# An antibody Fv against a Nitrosopumilus transcription factor

An arginine stands in a loop just ahead of a helix, at a site shared between that helix and a neighbouring strand. The target is a transcription factor from an unclassified Nitrosopumilus, possibly just one domain of it. All structures and binding outcomes here come from computation, not experiment.

Target sequence: MQTSLTCKVQLLLDIPKKEAQAVRQALEPDNVDFPEGMSLQIAESDPGLALCFEGGRMLQLASTVDEVLGHIQAALGAIR

Starting Fv: VH: EVQLVESGGGLVKPGGSLKLSCAASGFTFSDYSMSWVRQSPEKRLEWVAEVDEDGDDKYYPDTLTGRFTISRDNAKNTLYLEMTSLRSEDTAMYYCASNKEGFDYWGQGTLVTVSA VL: DIVMTQSPSSLAVSVGEKVTMSCRSSQSHNPYIKIIIEVAWFQQKPGQSPKMLIYWTSNRASGVPDRFTGSGSGTDFTLTISSVQAEDLAVYYCKQEYRTITFGGGTKLEIK

The two are predicted to dock like this:
Amino acid sequence: MQTSLTCKVQLLLDIPKKEAQAVRQALEPDNVDFPEGMSLQIAESDPGLALCFEGGRMLQLASTVDEVLGHIQAALGAIR
Amino acid sequence: EVQLVESGGGLVKPGGSLKLSCAASGFTFSDYSMSWVRQSPEKRLEWVAEVDEDGDDKYYPDTLTGRFTISRDNAKNTLYLEMTSLRSEDTAMYYCASNKEGFDYWGQGTLVTVSA
Amino acid sequence: DIVMTQSPSSLAVSVGEKVTMSCRSSQSHNPYIKIIIEVAWFQQKPGQSPKMLIYWTSNRASGVPDRFTGSGSGTDFTLTISSVQAEDLAVYYCKQEYRTITFGGGTKLEIK
Repeated sequence: MQTSLTCKVQLLLDIPKKEAQAVRQALEPDNVDFPEGMSLQIAESDPGLALCFEGGRMLQLASTVDEVLGHIQAALGAIR
Repeated sequence: EVQLVESGGGLVKPGGSLKLSCAASGFTFSDYSMSWVRQSPEKRLEWVAEVDEDGDDKYYPDTLTGRFTISRDNAKNTLYLEMTSLRSEDTAMYYCASNKEGFDYWGQGTLVTVSA
Repeated sequence: DIVMTQSPSSLAVSVGEKVTMSCRSSQSHNPYIKIIIEVAWFQQKPGQSPKMLIYWTSNRASGVPDRFTGSGSGTDFTLTISSVQAEDLAVYYCKQEYRTITFGGGTKLEIK
């Protein structure tokens, strides 16, 4: 993974592979509204997933990060 | 040469109001988000407000619940901070700062003293 | 919100010595989430406004001497001055912008 220097915010999810797959599906582009100029990249990592928020301004990202966290919580709640 | 010059500070009694201004020159003002940052007598730095390049989106820390309003006039290259219901803990040096990569440029500050 | 904790609160060194100071970010309450941020470092000399030294953890701002180096990963960040000069007497602050903008409490550098 070669993107850490351009990441404005990175979330590392320490979750098993089955849960990582559910989270990745819940975070597909059609499921998240991103402000213009912002994007989310998802990579496999050890421990699970790395979510890299790129572009835009950090303060504008706050609501998008909250939305993504909500999707993660919902996806993990459905599996449990 | 980039300059940010704050004005409008002074002595105000608790419960009073004050409007600060920051005149910008030497750069394209509308390309930068602009912030107010204050520094207490104890030298703690606290971000107070930010407004985006167009003036449309405004951001405040949760702790400053509705007492302060940031605005900008890009035609006049001026940033504003309207403060109401002032308290003694609002006593600080108020700095204007541009924000592109972090607080890239800072003014010299204007002192606000809230005292009876 | 992210709390930035700086250490030490103060230190005194001689000209020419190497100085390292640190800044640590707090974490999410969710045990499975680790938040990785970028920080900036600011220098405030006596009687002056703050000046940006480092942005995005390791990038020197324009005009900042090579002796200043920012580094770190994850939640632990450092500012290093490789050979302190007399004019480096200042308070140094770290800052982060995840969700809100917050500063550390500062590290005061004194010259013996």

Numbering runs sequentially along each chain. Binder residues are marked VH or VL, and unmarked residues are the target's. Initially, CDR-L1 pairs with the strand, CDR-L3 lies against the helix, and VH meets Arg57 and Leu59. Each design is built on and compared with the best design so far, and its replacements are kept only if the prediction improves.

## VL I36T

What does threonine do at VL Ile36 in CDR-L1? Predicted binding is reduced. Isoleucine makes a backbone hydrogen bond with Gln10 and packs against Gln10 and Leu12. The variant has no reliable pose, but smaller, more polar threonine plausibly covers this strand less well.

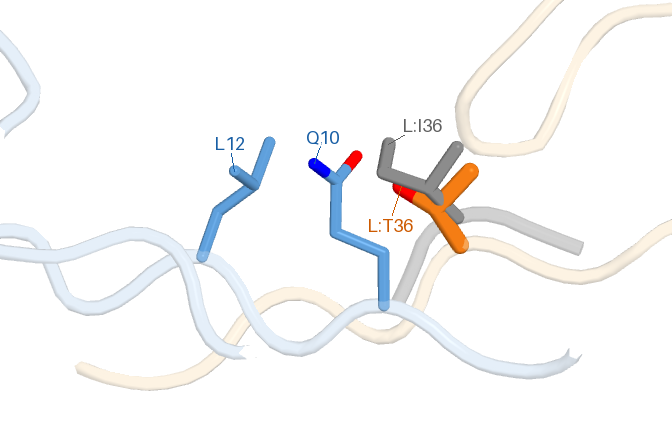
VL I36T beside Gln10 and Leu12, with the old side chain gray, the new one orange and target residues blue. Each close-up shows one of several predicted models, with close polar atoms joined by dashes; the text follows the consensus of the predictions, so the two can differ.

## VH S33H, VL Y32I and VL I35L

How do these three CDR-H1 and CDR-L1 replacements fare? Predicted binding is essentially unchanged. VH His33 trades a hydrogen bond to Arg57 for packing against Arg57 and Gln60. VL Ile32 keeps its backbone bond to Asp14 and contact with Ile15 but loses Leu76, while VL Leu35 still meets Leu11. VL Ile33 gains Leu69, so gains and losses may cancel.

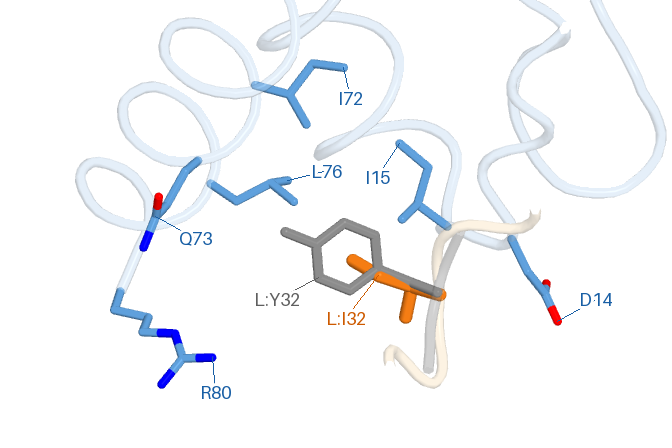
VL Y32I with Asp14, Ile15 and Leu76.

## VH S33V

What about valine alone at VH Ser33? The design is level by the score. Packing against Arg57 replaces the hydrogen bond, VH Asp52 gains a salt bridge to that arginine, and VL Trp56 reaches Thr6. The serine hydroxyl seems dispensable.

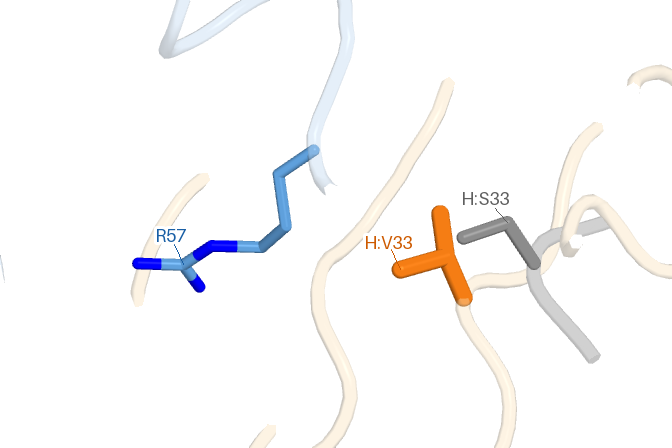
VH S33V next to Arg57.

## VH E50L, VH D57Y and VL Y98D

What follows from changing two CDR-H2 acids and a CDR-L3 tyrosine? The design is expected to be a much weaker binder. Beforehand, VH Glu50 contacts Leu59, VH Asp57 grazes Gln60, and VL Tyr98 rests on Val9 and Val65. No dependable pose emerges afterwards. Placing a charge against those valines is a likely cost, though it is not isolated.

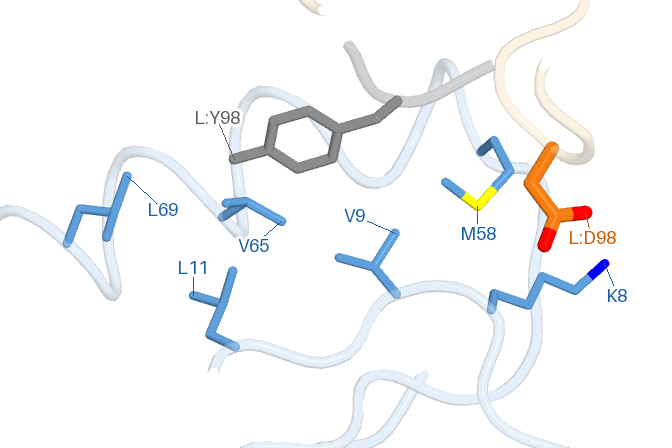
VL Y98D, laid onto the earlier design's pose, near Val9 and Val65.

## VH N99Y

Does tyrosine at VH Asn99 in CDR-H3 make a difference? Predicted binding stays about the same. A backbone hydrogen bond to Arg57 gives way to packing there and a hydrogen bond to Lys8. VL Glu97 gains a salt bridge to Arg57 but leaves Met58, among other shifts that apparently balance out.

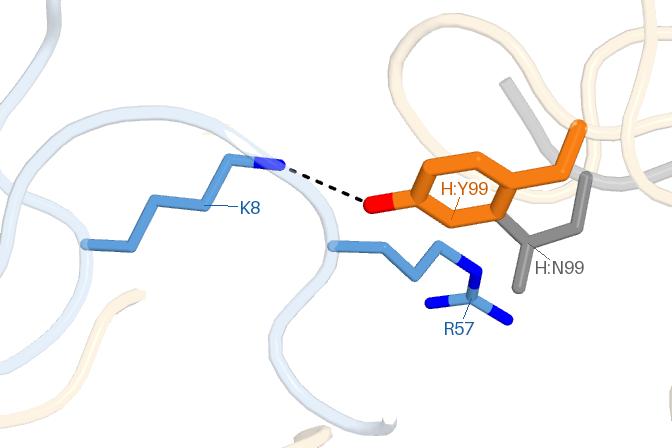
VH N99Y with Lys8 and Arg57.

## VL Y32F

What happens when VL Tyr32 in CDR-L1 loses its hydroxyl? Predicted binding hardly moves. Phenylalanine preserves the backbone bond to Asp14 and the packing against Ile15 and Leu76, suggesting the hydroxyl adds little.

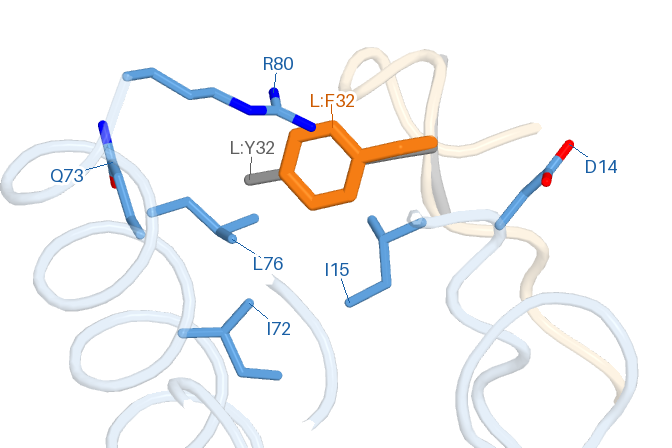
VL Y32F beside Asp14, Ile15 and Leu76.

## VL Y98F

And the same replacement at VL Tyr98 in CDR-L3? Predicted binding is improved, and this becomes the best design so far. The ring keeps Val9 and Val65 and adds Ala62, while VL Ile33 gains Leu69. This nonpolar patch between strand and helix probably suits a ring with no hydroxyl to bury.

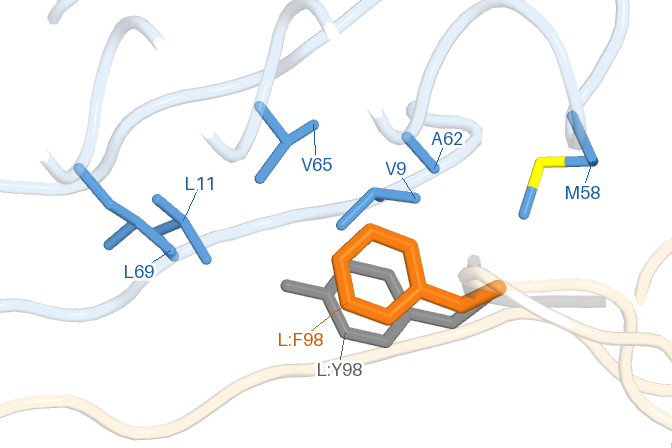
VL Y98F among Val9, Ala62 and Val65.

## VH S33I, VL E97D and VL R99S

How does isoleucine in CDR-H1 fare with two shorter CDR-L3 residues? The combination is expected to hurt badly. VH Ile33 packs against Arg57 instead of hydrogen bonding, and VL Asp97 retains Met58. VL Ser99 loses the arginine's salt bridge to Asp66 and only brushes Ala62. A bridge from VH Glu50 to Arg57 also disappears, so lost charge pairing may be responsible.

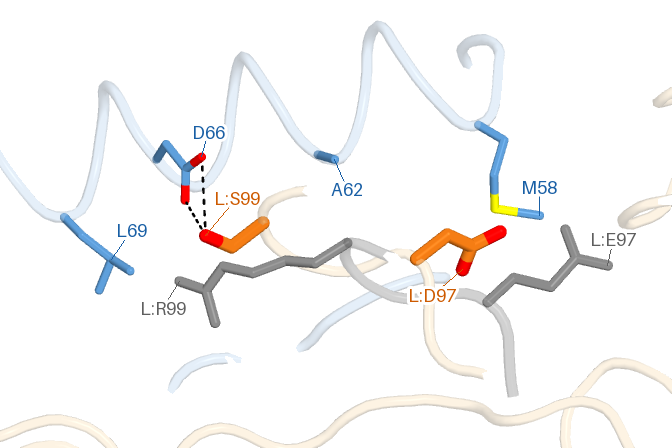
VL R99S and VL E97D with Met58, Ala62 and Asp66.

## VH S33A, VH E50L and VL I33F

What comes of three nonpolar replacements across CDR-H1, CDR-H2 and CDR-L1? The design is far inferior by the score. VH Ala33 loses the Arg57 hydrogen bond, and VH Leu50 keeps Leu59 but cannot bridge to Arg57. VL Phe33 still contacts Leu13 and Leu69. Stripping polar partners from Arg57 may outweigh a new bridge between VH Glu101 and Lys8.

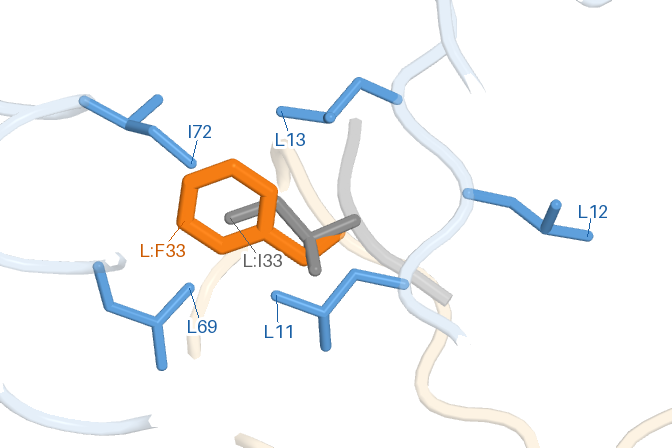
VL I33F with Leu13 and Leu69.

## VL I35R, VL R99K and VL T100L

What if arginine enters CDR-L1 while lysine and leucine enter CDR-L3? Predicted binding is sharply reduced. Previously, VL Ile35 packs against Leu11, VL Arg99 meets Ala62 and Asp66, and VL Thr100 skims Leu59. The variant's pose is too uncertain to read. Lysine conserves charge, whereas arginine beside greasy Leu11 looks mismatched, but the effects cannot be separated.

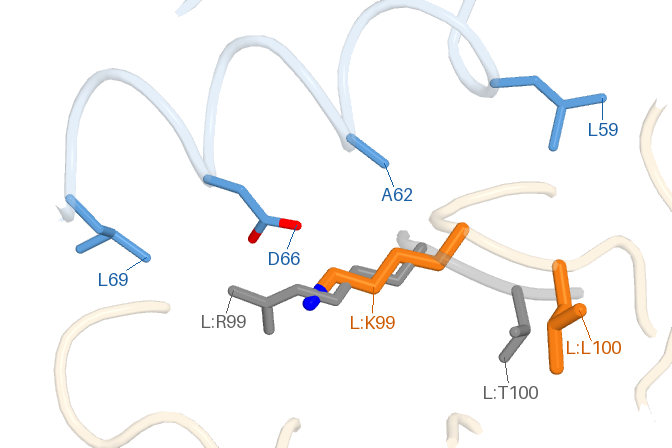
VL R99K and VL T100L near Leu59, Ala62 and Asp66.

## VL E97M

How does methionine do at VL Glu97 in CDR-L3? It is expected to hurt. Contact with Met58 persists, yet VH Ser33 and VH Glu50 lose their bonds to Arg57, and VL Ile101 leaves Leu59. The glutamate may help organize this region indirectly.

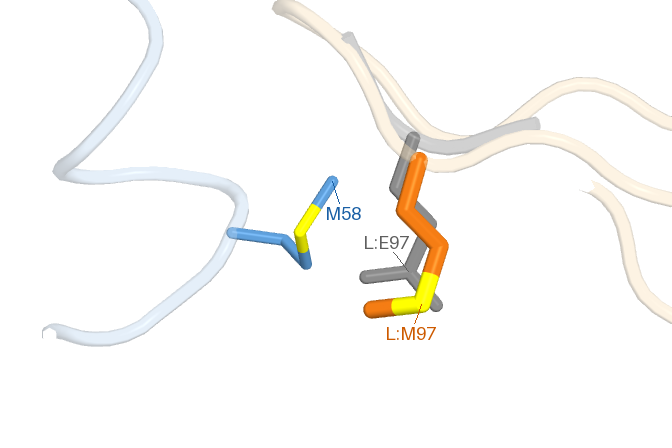
VL E97M beside Met58.

## VL Y32F, VL W56L and VL R99H

What does one replacement in each VL CDR produce? The result is expected to be a far weaker binder. VL Phe32 keeps Asp14, Ile15 and Leu76 but drops a contact with Arg80. VL Leu56 loses tryptophan's contact with Thr6, and VL His99 keeps Ala62 but offers Asp66 a hydrogen bond instead of a salt bridge. Since VL Y32F alone is neutral earlier, suspicion falls on the other two.

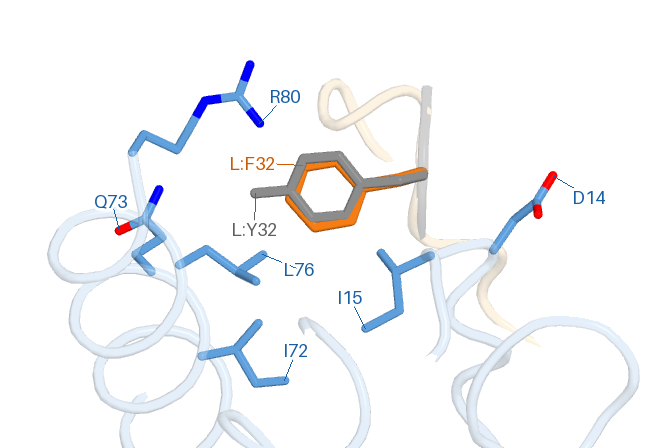
VL Y32F with Asp14, Ile15, Leu76 and Arg80.

## VL K34L, VL E38Q and VL S58T

What is the effect of removing two CDR-L1 charges and adding threonine in CDR-L2? The design is superior by the score, and all three replacements carry forward. VL Leu34 keeps the backbone bond to Leu12 and adds packing against it. VL Gln38, formerly a glutamate in marginal contact, hydrogen bonds to the Cys7 backbone and lies against Lys8. VL position 58 remains out of steady contact, and VL Ile36 loses its Gln10 packing. A closer CDR-L1 fit is the likely explanation.

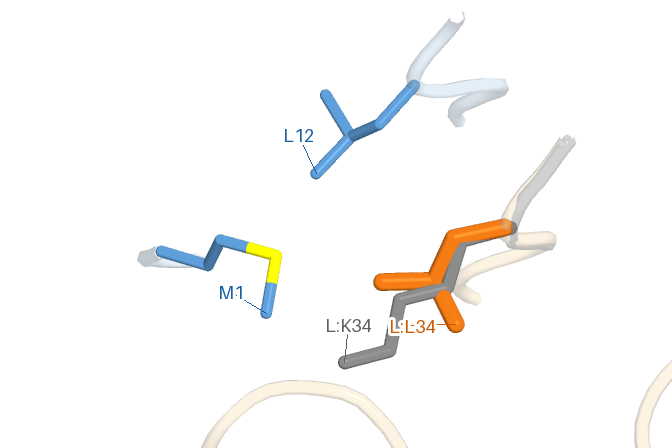
VL K34L with Met1 and Leu12.

## VH Y59F, VL R99N and VL I101G

How does phenylalanine in CDR-H2 combine with two smaller CDR-L3 residues? Predicted binding is greatly reduced. VH Phe59 keeps Leu59 and adds Gln60, but VL Asn99 loses the Asp66 bridge and most contact with Ala62. VL Gly101 gives up Leu59, and VL Glu97 leaves Met58. CDR-L3 appears to lose its hold on the helix.

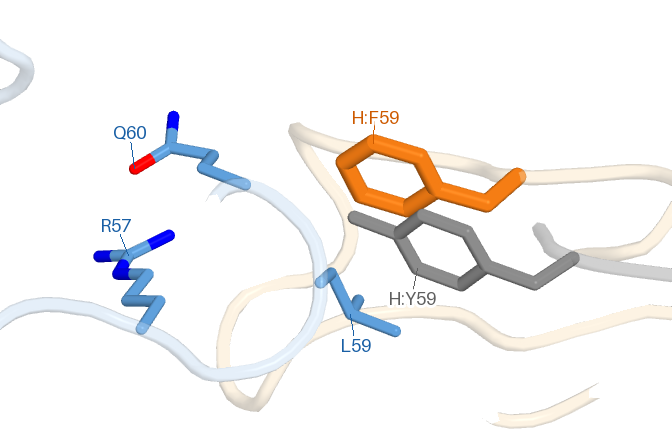
VH Y59F near Arg57, Leu59 and Gln60.

## VL Y32D, VL I33L and VL L34F

What happens when three consecutive CDR-L1 residues change? The design is inferior by the score. Backbone bonds to Asp14 and Leu12 survive, and VL Phe34 still covers Leu12. VL Asp32 exchanges Leu76 packing for a salt bridge to Arg80. VL Leu33 moves from Leu13 and Leu69 to Leu11, possibly weakening a link between strand and helix.

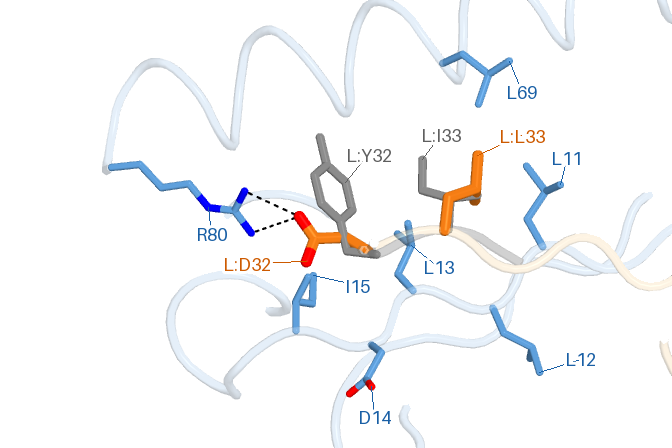
VL Y32D and VL I33L with Leu11, Leu13, Asp14, Leu69 and Arg80.

## VL T58I, VL E97G and VL R99Q

What about isoleucine in CDR-L2 with two CDR-L3 charges removed? This is expected to hurt severely, and no trustworthy pose results. VL Thr58 has no steady contact to lose, whereas VL Glu97 meets Met58 and VL Arg99 engages Ala62 and Asp66. The CDR-L3 replacements are therefore the likelier cause.

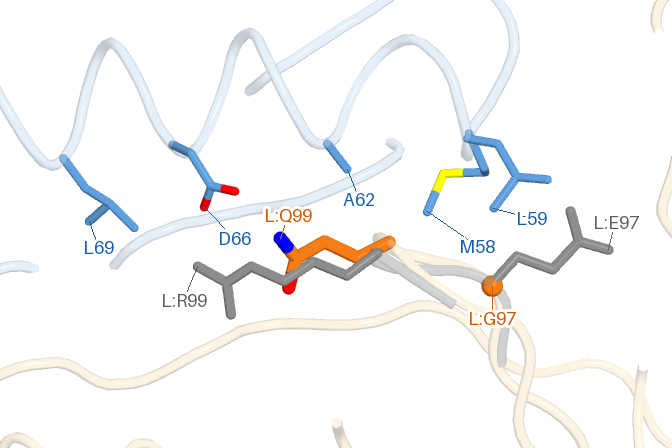
VL R99Q and VL E97G, laid onto the earlier design's pose, near Met58, Ala62 and Asp66.

## VH D52V, VH Y59N and VL Q38G

How do two CDR-H2 replacements fare alongside glycine in CDR-L1? The design is expected to be a weaker binder. VH Val52 packs against Arg57, which the aspartate only grazes, and VH Asn59 still touches Leu59. VL Gly38 loses the Cys7 hydrogen bond and most contact with Lys8, a plausible cost, though not an isolated one.

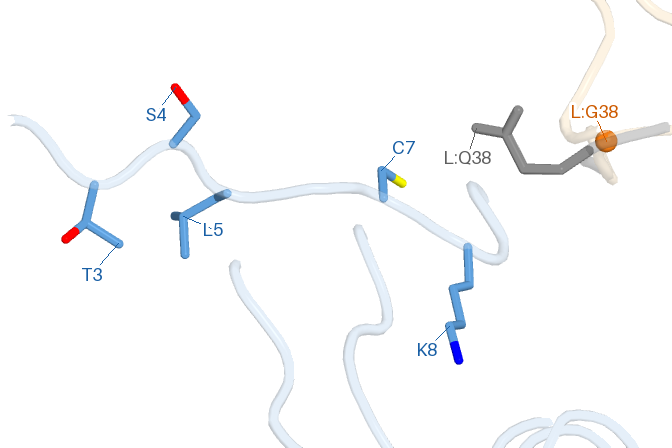
VL Q38G near Cys7 and Lys8.

## VH S33D, VH E53D and VL Y32G

What do aspartates in CDR-H1 and CDR-H2 do together with glycine in CDR-L1? They are expected to help, and all three are kept. VH Asp33 packs against Arg57, by now only brushed by the serine, and VH Asp53 preserves the glutamate's salt bridge to it. VL Gly32 sheds Ile15 and Leu76 but retains the Asp14 backbone bond. Extra negative charge near Arg57 may contribute, although no replacement can be credited alone.

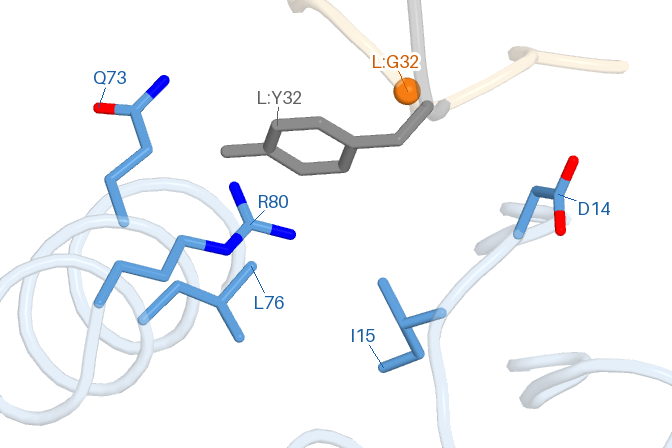
VL Y32G with Asp14, Ile15 and Leu76.

## The resulting Fv

This last design is the best overall. It carries VH S33D and E53D, and VL Y32G, K34L, E38Q, S58T and Y98F. Its predicted binding is greatly improved over the start, with moderate confidence in the modelled interface.

Final Fv: VH: EVQLVESGGGLVKPGGSLKLSCAASGFTFSDYDMSWVRQSPEKRLEWVAEVDDDGDDKYYPDTLTGRFTISRDNAKNTLYLEMTSLRSEDTAMYYCASNKEGFDYWGQGTLVTVSA VL: DIVMTQSPSSLAVSVGEKVTMSCRSSQSHNPGILIIIQVAWFQQKPGQSPKMLIYWTTNRASGVPDRFTGSGSGTDFTLTISSVQAEDLAVYYCKQEFRTITFGGGTKLEIK

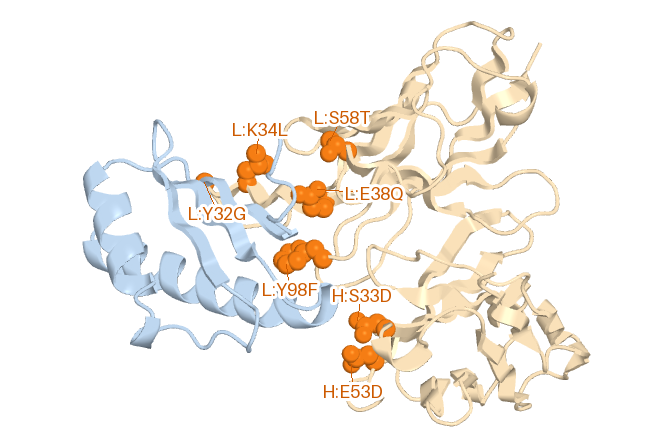
The final complex, with the target pale blue, the binder pale orange and side chains that differ from the start as orange spheres.

## What this target wants

Along the strand, the predictions favor backbone pairing from VL positions 32, 34 and 36, with aliphatic side chains at VL 33 to 36 covering Leu11, Leu12, Leu13 and Leu69. VL 32 needs no ring, and VL Gln38 supplies hydrogen bonds near Cys7.

At the helix, they favor VL Phe98 against Val9, Ala62 and Val65, VL Glu97 beside Met58, and VL Arg99 paired with Asp66. Every design replacing that arginine fares far worse, though always with other replacements present. Arg57 appears to suit acidic VH neighbours, while VH Trp47, VH Glu50, VH Tyr59 and VL Ile101 surround Leu59.

The predictions argue against threonine at VL 36 and methionine at VL 97. Less directly, they discourage charges against the nonpolar patches, leucine at VH 50, and shortening the CDR-L3 side chains that reach the helix.